# Antibody substitutions against the major tail subunit of prophage CP-933V

The target was the major tail subunit encoded within prophage CP-933V, from Enterobacterales.

Target sequence: MSALYERSQLTQVMISSAPATAETMDKAEYLRLDCTIKEVQFTAGQKQDIDVTTLCSTEQENINGLGASSEISMSGNFYLNQAQNALRDAYDNDTVYAFKVQFPSGKGFKFLAEVRQHTWSSGTNGVVAATFSLRLKGKPMFYVVRWRL

Starting antibody Fv, with heavy (H:) and light (L:) chains each numbered sequentially: VH: QVQLQESGPGLVKPSETLSLTCTVSGGSISNDNWSWIRQPPGKGLEWIGYINYSGSTNYNPSLKSRVTISVDTAKNQFSLNLNSVTAADTAVYYCARPTPVYGYSSGYEYEEGVWGQGTPVTVSS VL: DIVMTQSPLSLPVTPGEPASMSCRSSQSLVDDDGDNELDWYLQKPGQSPQLLIYLASNRVSGVSDRFSGSGSGTNFTLKISRVEAEDVGVYYCMQNLNLHPTFGPGTKVDIK

Co-folded model of the target and the binder:
């Protein structure tokens, strides 16, 4: 049996050109981030443990509680273009934008997020780097796109 | 709103190369997939191929040896070259943005596909 | 190539009456997710084709609920519950399994 995997090369990462809501995100204009962003990391919010251990228990017993918000971190080359400036505007204005991350297989996810942090750094021997930390608003919606034609 | 317009010569001699261009307006060519379809006179539709946003192509196996689809990002255009044409290649040629259908666990969503108006091409001596 | 056939090739209709047409494929159109990779297009006279139904049964926005698609595997049907004059044109089925679509020959719908 061969290994199953998704290739990371040519993953599209996109941000809406303006703030968006669940009702507007599907018709929004999207700008590409993947020409400057090198890495995207998704972390689902961790659920709290609720301890239900009793005197009858032979070991600690836990069930899942409320989950924290999911997060995305992005890192790459600093650049002043419309897409990265939308991230900076989202941070400056505390506004929610829509995002898509789509793999070459056609599998991906869309979500709403605010930008909770951004950084840049400049040294003497490299390209100026940038990072963005996102807090998801709600759950991501996972999809498979199939092109008709 | 995205609009597509085919352009190119309407008459091509046998054995020569058919070259068509599709101009995209109201959107960026870099964000989507792009297809060519043709329709011989009085006949049905035949898919020629597509090029995706990454530059990868997929062609109809019956035409694959003669077909090239390419993108010019600077001009916001994509093009069709069909080599060694014969009378059988006489058709109306359409460019199109395919309809993406997004399958979620809860159902489907889609974005509207777009077709050009078509350009007739005759292959004749 | 997956061969698509359609019947009838010509379908004269009376406005207000129902119409039905069929599409057959030379092999099953069920994909790995269990969906039927069959789409229906309408080409009205003098116009480019337009998508009506995707994945066998899902209507595109703006398409009247008079249109319904059904079927699975190798046999598919498009029905119009009450034909109107604007429904005149050629209806094509298209399979889109494994990334190189093929079209059927079309069913031409005309008013009697």
């Amino acid at each position: 049996m061969s290994a199953l995997y998704e290739r990371s090369q040519l993953t599209q990462v996109m941000i809406s050109s303006a703030p968006a809501t669940a009702e507007t995100m599907d018709k929004a204009e999207y700008l590409r981030l993947d020409c400057t962003i090198k890495e995207v990391q998704f972390t689902a919010g961790q659920k709290q443990d609720i301890d239900v251990t009793t005197l009858c228990s032979t070991e600690q017993e836990n069930i899942n509680g409320l989950g924290a918000s999911s997060e995305i971190s992005m890192s790459g080359n600093f650049y002043l273009n419309q897409a990265q400036n939308a991230l900076r505007d989202a941070y400056d204005n505390d506004t929610v934008y829509a995002f898509k991350v789509q793999f070459p297989s056609g599998k991906g996810f869309k979500f709403l997020a605010e930008v909770r942090q951004h950084t840049w750094s400049s040294g003497t021997n490299g390209v100026v780097a940038a990072t963005f930390s996102l807090r998801l608003k709600g759950k991501p919606m996972f999809y498979v796109v199939r092109w008709r034609l | 709103q995205v609009q597509l317009q085919e352009s190119g010569p309407g008459l091509v001699k046998p054995s020569e190369t058919l070259s068509l261009t599709c101009t995209v307006s109201g959107g960026s060519i870099s964000n989507d997939n792009w297809s060519w379809i043709r329709q011989p006179p009085g006949k049905g539709l035949e898919w020629i191929g597509y090029i995706n946003y990454s530059g990868s192509t997929n062609y109809n196996p019956s035409l694959k040896s003669r077909v090239t689809i390419s993108v010019d990002t600077a001009k916001n255009q994509f093009s069709l070259n069909l080599n060694s044409v014969t009378a059988a290649d006489t058709a109306v040629y359409y460019c199109a943005r395919p309809t993406p259908v997004y399958g979620y666990s809860s159902g489907y969503e889609y974005e509207e596909g777009v077709w050009g108006q078509g350009t007739p091409v005759t292959v004749s001596s | 190539d997956i061969v698509m056939t359609q019947s009838p090739l010509s379908l004269p209709v009376t406005p207000g009456e129902p119409a039905s047409m069929s599409c057959r494929s030379s092999q099953s159109l069920v994909d790995d997710d269990g969906d039927n990779e069959l789409d229906w297009y309408l080409q009205k006279p003098g116009q480019s084709p337009q998508l009506l139904i995707y994945l066998a049964s899902n209507r595109v926005s703006g398409v009247s609920d008079r249109f319904s698609g059904s079927g699975s595997g190798t046999n598919f049907t498009l029905k119009i519950s009450r034909v109107e004059a604007e429904d005149v044109g050629v209806y094509y089925c298209m399979q889109n399994l494994n990334l190189h679509p093929t079209f059927g020959p079309g069913t031409k719908v005309d008013i009697k």

All structures and outcomes described here were predicted by computer, and none was measured in the laboratory.

## 1. H:Y104→N

In CDR-H3, H:Y104 hydrogen-bonded to K110 and lay against M141, F142 and Y143 (residues without a prefix belong to the target). With asparagine there, the variant ranked far worse than the parent sequence, here the starting antibody. It could not be placed reliably on the target. Asparagine can form hydrogen bonds, but probably lacked the reach and broad surface of the ring.

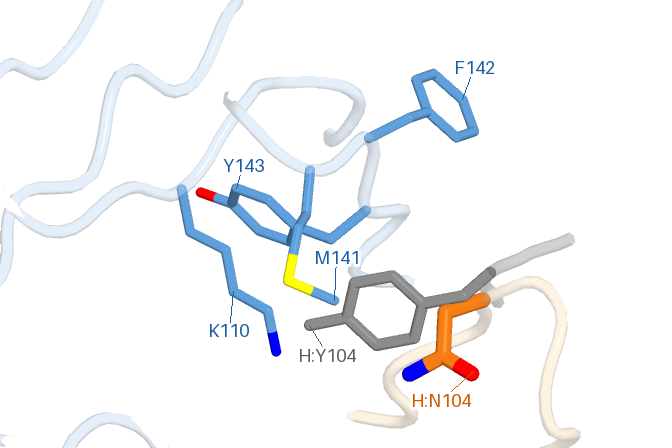
H:Y104→N beside K110, M141, F142 and Y143, with the old side chain in gray, the new one in orange and target residues in blue. Only one of the repeated predictions is pictured each time, with dashes for its possible hydrogen bonds; the text follows the consensus of the predictions, so the two can differ.

## 2. L:D35→N

L:D35, in CDR-L1, formed a salt bridge with R146. Its neutral counterpart left the ranking essentially unchanged, and the parent sequence stayed. Asparagine only grazed R146, and H:Y104 lost contact with F142. The bridge was probably dispensable because neighboring CDR-L1 carboxylates also paired with that arginine.

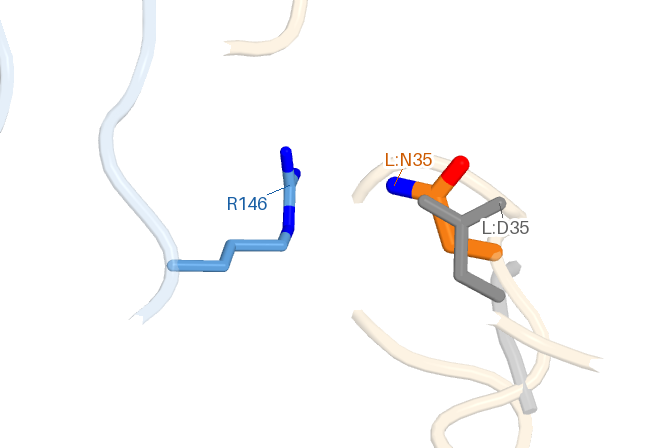
L:D35→N beside R146.

## 3. H:S54→E, H:T99→Y and H:P100→Q

H:S54 in CDR-H2 touched L10. In CDR-H3, H:T99 rested against R148 and bonded to it backbone to backbone, while H:P100 lay on W147. Together the substitutions ranked far worse, leaving no dependable model of the complex. Adding bulk and removing a rigid proline may have disturbed the backbone pairing, though no single substitution could be blamed.

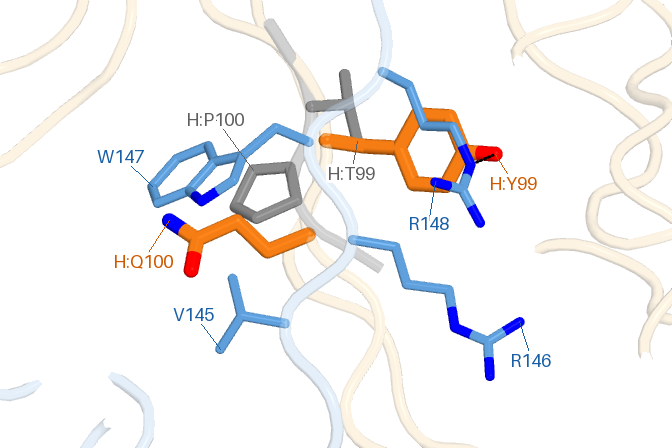
H:T99→Y and H:P100→Q beside V145, R146, W147 and R148.

## 4. H:V101→T

H:V101 in CDR-H3 shared a backbone hydrogen bond with R146 and leaned on R148. The similarly shaped threonine ranked about level with the parent sequence and was not kept. It preserved those contacts and added hydrogen bonds to R148 and the R146 backbone, while L:D35 lost its salt bridge. New polar contacts may merely repay the cost of shedding water.

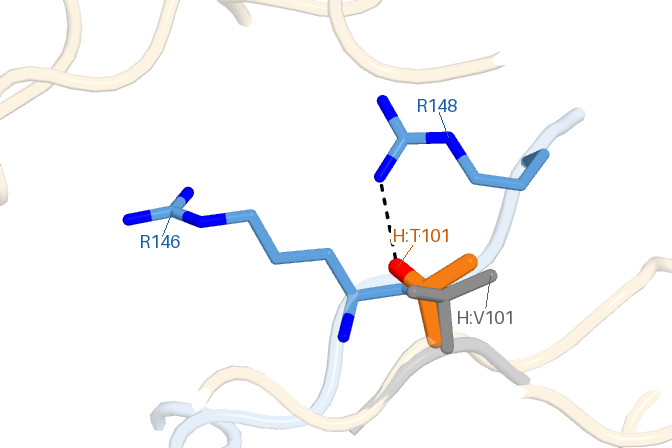
H:V101→T beside R146 and R148.

## 5. H:Y53→T, H:P98→H and H:E109→S

H:Y53 in CDR-H2 touched Q12 and hydrogen-bonded to the L10 backbone. In CDR-H3, H:P98 lay on W147, and H:E109 paired with K110 but sat near the like-charged D26. This variant ranked better and became the parent sequence.

H:H98 contacted R148 and L149 as well as W147, whereas H:T53 and H:S109 touched the target only lightly. Elsewhere, H:Y102 gained contact with K110 and L:L55 with R146, while H:W47, H:S54 and H:Y104 lost packing. Relieved repulsion from D26 or a closer fit at the target's C-terminus could have helped, but the substitutions were not tested separately.

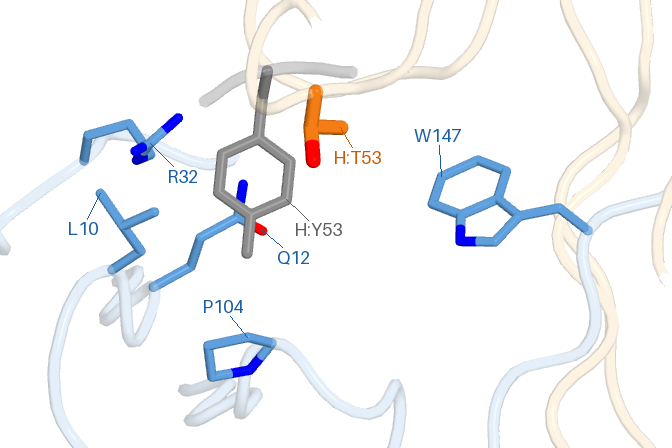
H:Y53→T beside L10, Q12, R32, P104 and W147.

## 6. L:P101→R

L:P101 in CDR-L3 now only brushed L149. Arginine made no real difference to the ranking and was not carried forward. It hydrogen-bonded to the W147 backbone, and several heavy-chain contacts appeared. Placing a positive charge near an arginine-rich strand may have offset those gains.

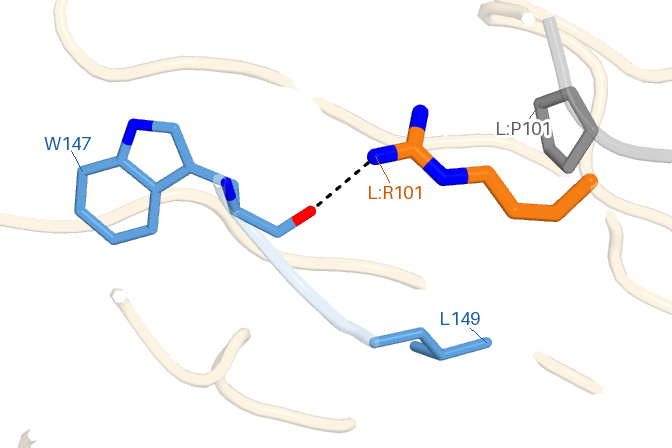
L:P101→R beside W147 and L149.

## 7. H:G103→L

H:G103 in CDR-H3 made a backbone hydrogen bond with V144. The leucine variant ranked worse. The bond survived and the new side chain met R146, but L:L55 lost its contact with that arginine. A nonpolar group was probably a poor neighbor for the charge.

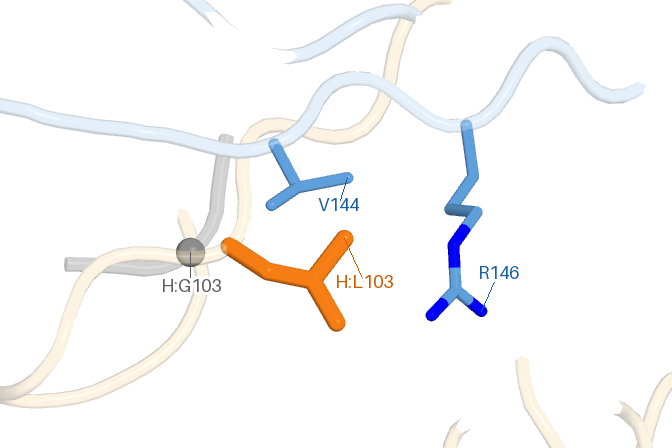
H:G103→L beside V144 and R146.

## 8. H:G103→M

Methionine, unbranched and more flexible, next replaced the glycine paired with V144. It too ranked worse than the parent sequence. It kept the backbone bond and lay against R146, and L:D39 and L:Y54 gained packing with R148. However, the L:L55–R146 and H:Y102–K110 contacts disappeared, as did the salt bridge from H:E111 to K100. Again, uncharged bulk seemed to unsettle its surroundings for little return.

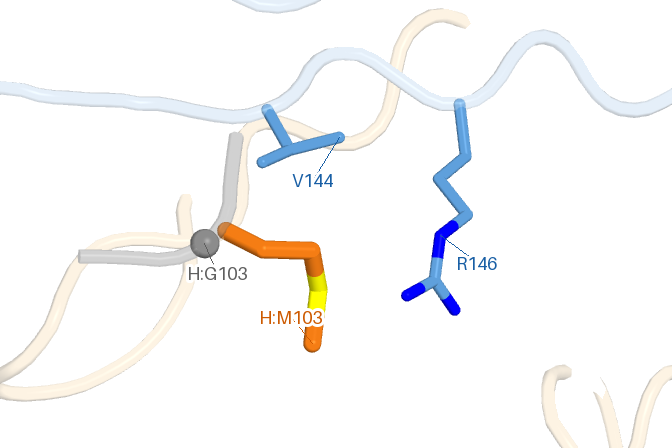
H:G103→M beside V144 and R146.

## 9. H:Y104→V

In the parent sequence, H:Y104 still hydrogen-bonded to K110 and covered M141 and Y143. Valine ranked far worse, and the complex became too uncertain to interpret. With both a small polar and a small hydrophobic replacement faring badly, the site appeared to need tyrosine's size, perhaps together with its hydroxyl.

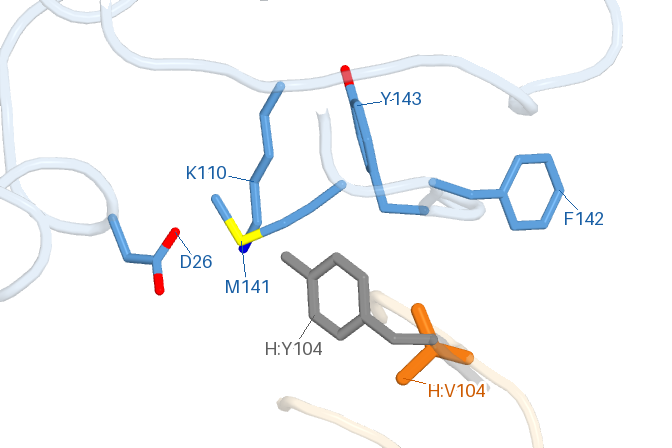
H:Y104→V beside D26, K110, M141, F142 and Y143.

## 10. H:H98→D

H:H98 touched W147, R148 and L149. The ranking held steady with aspartate, so histidine remained. Aspartate kept the W147 and R148 contacts but lost L149, while H:D32 came against W147 and L:D39 against R148. The histidine ring itself therefore seemed unnecessary.

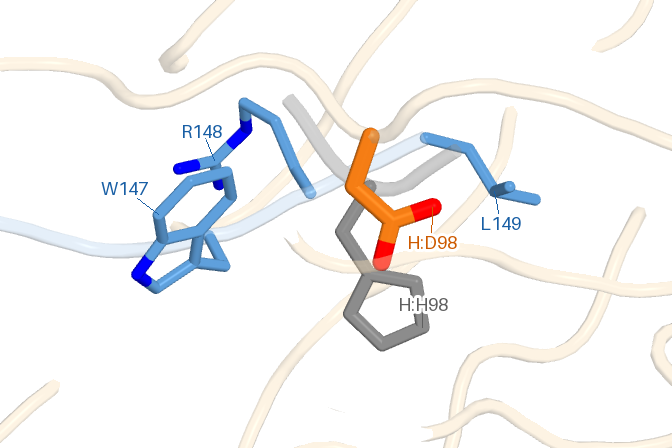
H:H98→D beside W147, R148 and L149.

## 11. H:Y102→N

H:Y102 in CDR-H3 hydrogen-bonded to K100 and nestled against K110, Y143 and V145. With asparagine, the variant ranked far worse and had no trustworthy binding geometry. The short amide probably could not both cover this patch and reach the lysine.

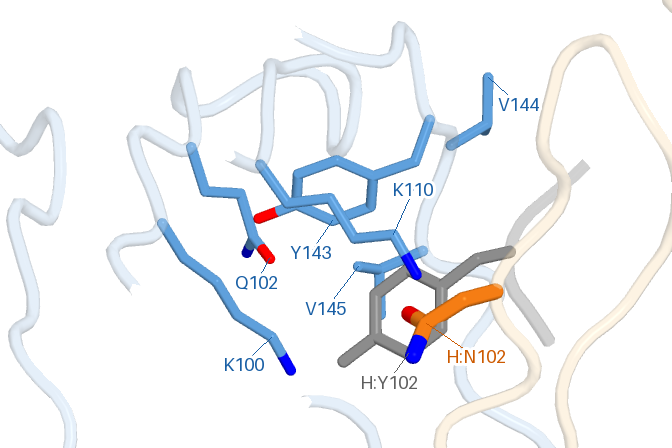
H:Y102→N beside K100, Q102, K110, Y143, V144 and V145.

## 12. H:N33→Y, H:H98→P and H:S109→P

H:N33 in CDR-H1 touched W147, H:H98 contacted W147 through L149, and H:S109 skimmed D26 and K110. The combination ranked far worse, and its placement on the target was unclear. Proline at H:98 had been accommodated in the starting antibody, so crowding by H:Y33 or a loop constrained by H:P109 seemed likelier causes, although neither was isolated.

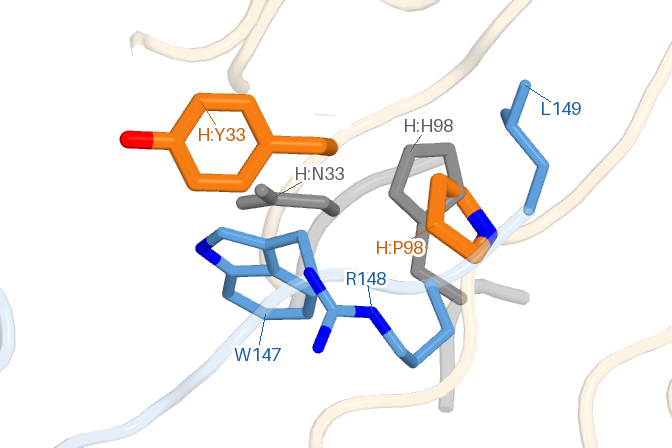
H:H98→P and H:N33→Y beside W147, R148 and L149.

## 13. H:Y110→E

H:Y110 in CDR-H3 had no lasting contact with the target. Glutamate ranked better, giving a new parent sequence. It came only marginally into contact with D26, while H:V101 gained packing with R146 and H:E111 with D26. Its own contacts did not explain the improvement, which may have come from loop shape or longer-range attraction to the target's basic residues.

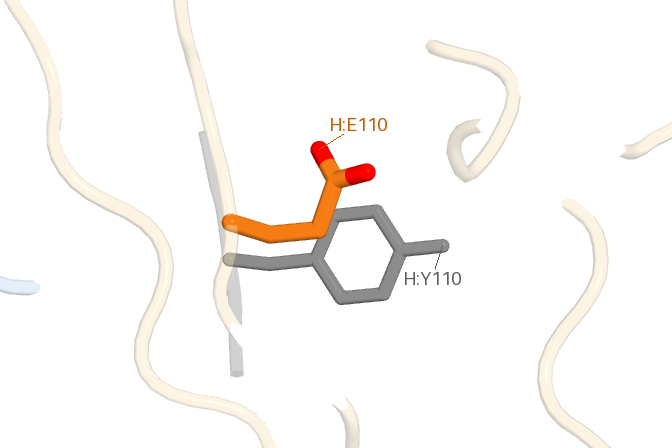
H:Y110→E, with no target residue close enough to be drawn.

## 14. L:D35→N

This substitution was repeated in the new parent sequence, where L:D35 both lay against R146 and formed a salt bridge with it. The variant again ranked about the same and was set aside. Asparagine scarcely reached R146, and H:V101 and L:E37 also lost contacts with it. The remaining partners of R146 apparently sufficed.

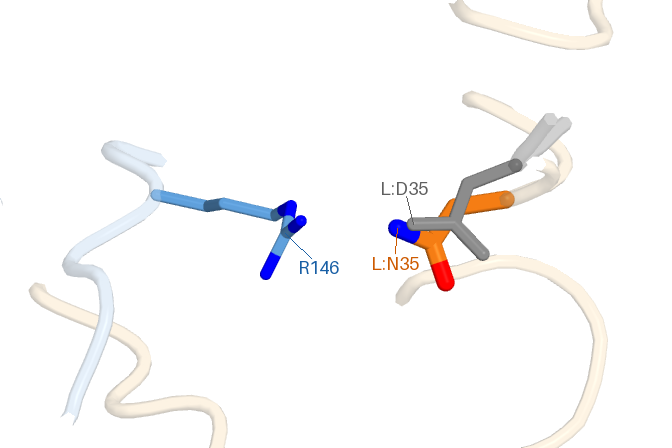
L:D35→N beside R146.

## 15. H:G103→E

The glycine whose backbone bonded to V144 was now replaced with glutamate. This variant ranked better and was adopted as the parent sequence. H:E103 retained the backbone bond and added a salt bridge to R146, while L:D35 lost some packing there. Leucine and methionine had also reached R146, albeit in an earlier parent sequence, so the benefit probably came from complementary charge rather than from filling space.

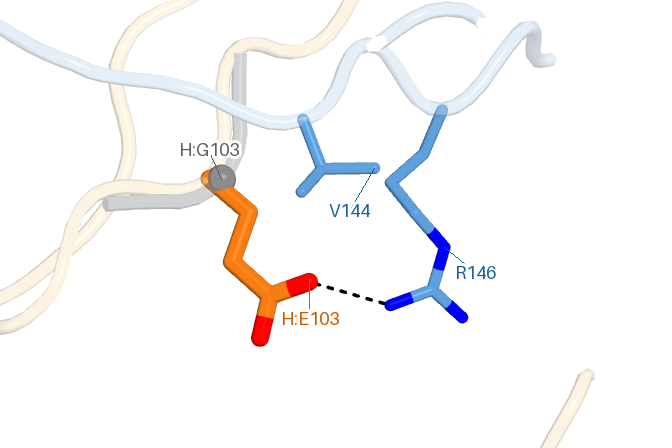
H:G103→E beside V144 and R146.

## 16. H:P100→I

H:P100 rested on W147, between residues that paired with the target's backbone. Isoleucine ranked worse. It touched both V145 and W147, and H:Y104 regained packing with K110, but the H:S30 hydrogen bond to R32 and the L:Y41 contact with L149 were lost. Proline's hold on the loop's shape was probably worth more than extra hydrophobic surface.

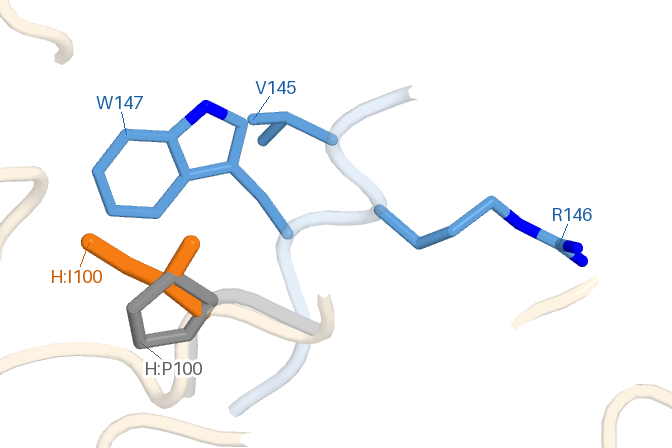
H:P100→I beside V145, R146 and W147.

## 17. L:D35→A

L:D35 still formed its salt bridge with R146. Trimming it to alanine left the ranking much as it was, and aspartate was retained. Alanine hardly touched R146 and L:L55 lost contact with it, but L:D33 formed a bridge instead. This supported the idea that the CDR-L1 carboxylates could cover for one another.

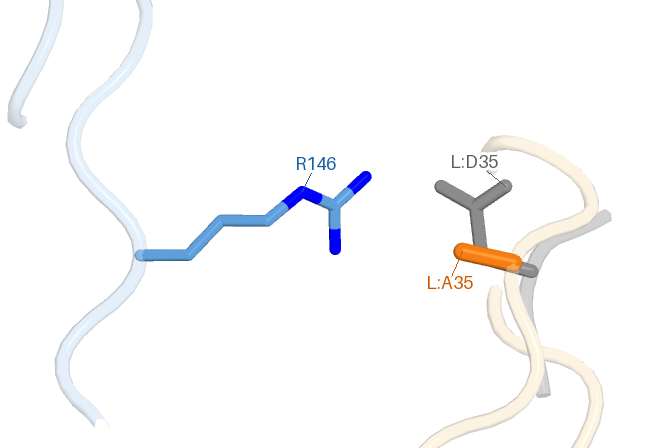
L:D35→A beside R146.

## The best design

Variant 15 was the best overall, carrying H:Y53→T, H:P98→H, H:G103→E, H:E109→S and H:Y110→E. It ranked far better than the starting antibody, and its interface was predicted with confidence.

Final sequence: VH: QVQLQESGPGLVKPSETLSLTCTVSGGSISNDNWSWIRQPPGKGLEWIGYINTSGSTNYNPSLKSRVTISVDTAKNQFSLNLNSVTAADTAVYYCARHTPVYEYSSGYSEEEGVWGQGTPVTVSS VL: DIVMTQSPLSLPVTPGEPASMSCRSSQSLVDDDGDNELDWYLQKPGQSPQLLIYLASNRVSGVSDRFSGSGSGTNFTLKISRVEAEDVGVYYCMQNLNLHPTFGPGTKVDIK

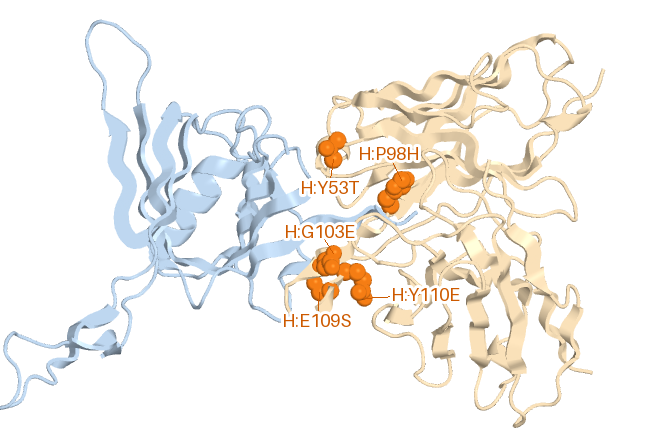
The whole final complex, with the target in pale blue, the antibody in pale orange and side chains that differ from the start as orange spheres.

## What the target wants

The predictions favored a CDR-H3 running along the target's C-terminal strand, with the backbones of H:99, H:101 and H:103 bonded to R148, R146 and V144. Proline suited H:100, against W147. Tyrosines at H:102 and H:104 covered M141, Y143 and V145 while hydrogen-bonding to K100 and K110. The terminal L149 sat among the hydrophobic residues H:I37, H:W115, L:Y41, L:M94 and L:F103.

Acidic partners were favored around R146 and R148. Glutamate at H:103 joined L:D31, L:E37 and L:D39 there, although the charge at L:35 was dispensable. Glutamate was also preferred to tyrosine at H:110, for less certain reasons.

The predictions argued against small replacements for the tyrosines at H:102 and H:104, nonpolar bulk at H:103, and trading the H:100 proline for more hydrophobic contact. Extra hydrogen bonds alone, as at H:101 and L:101, brought no predicted advantage.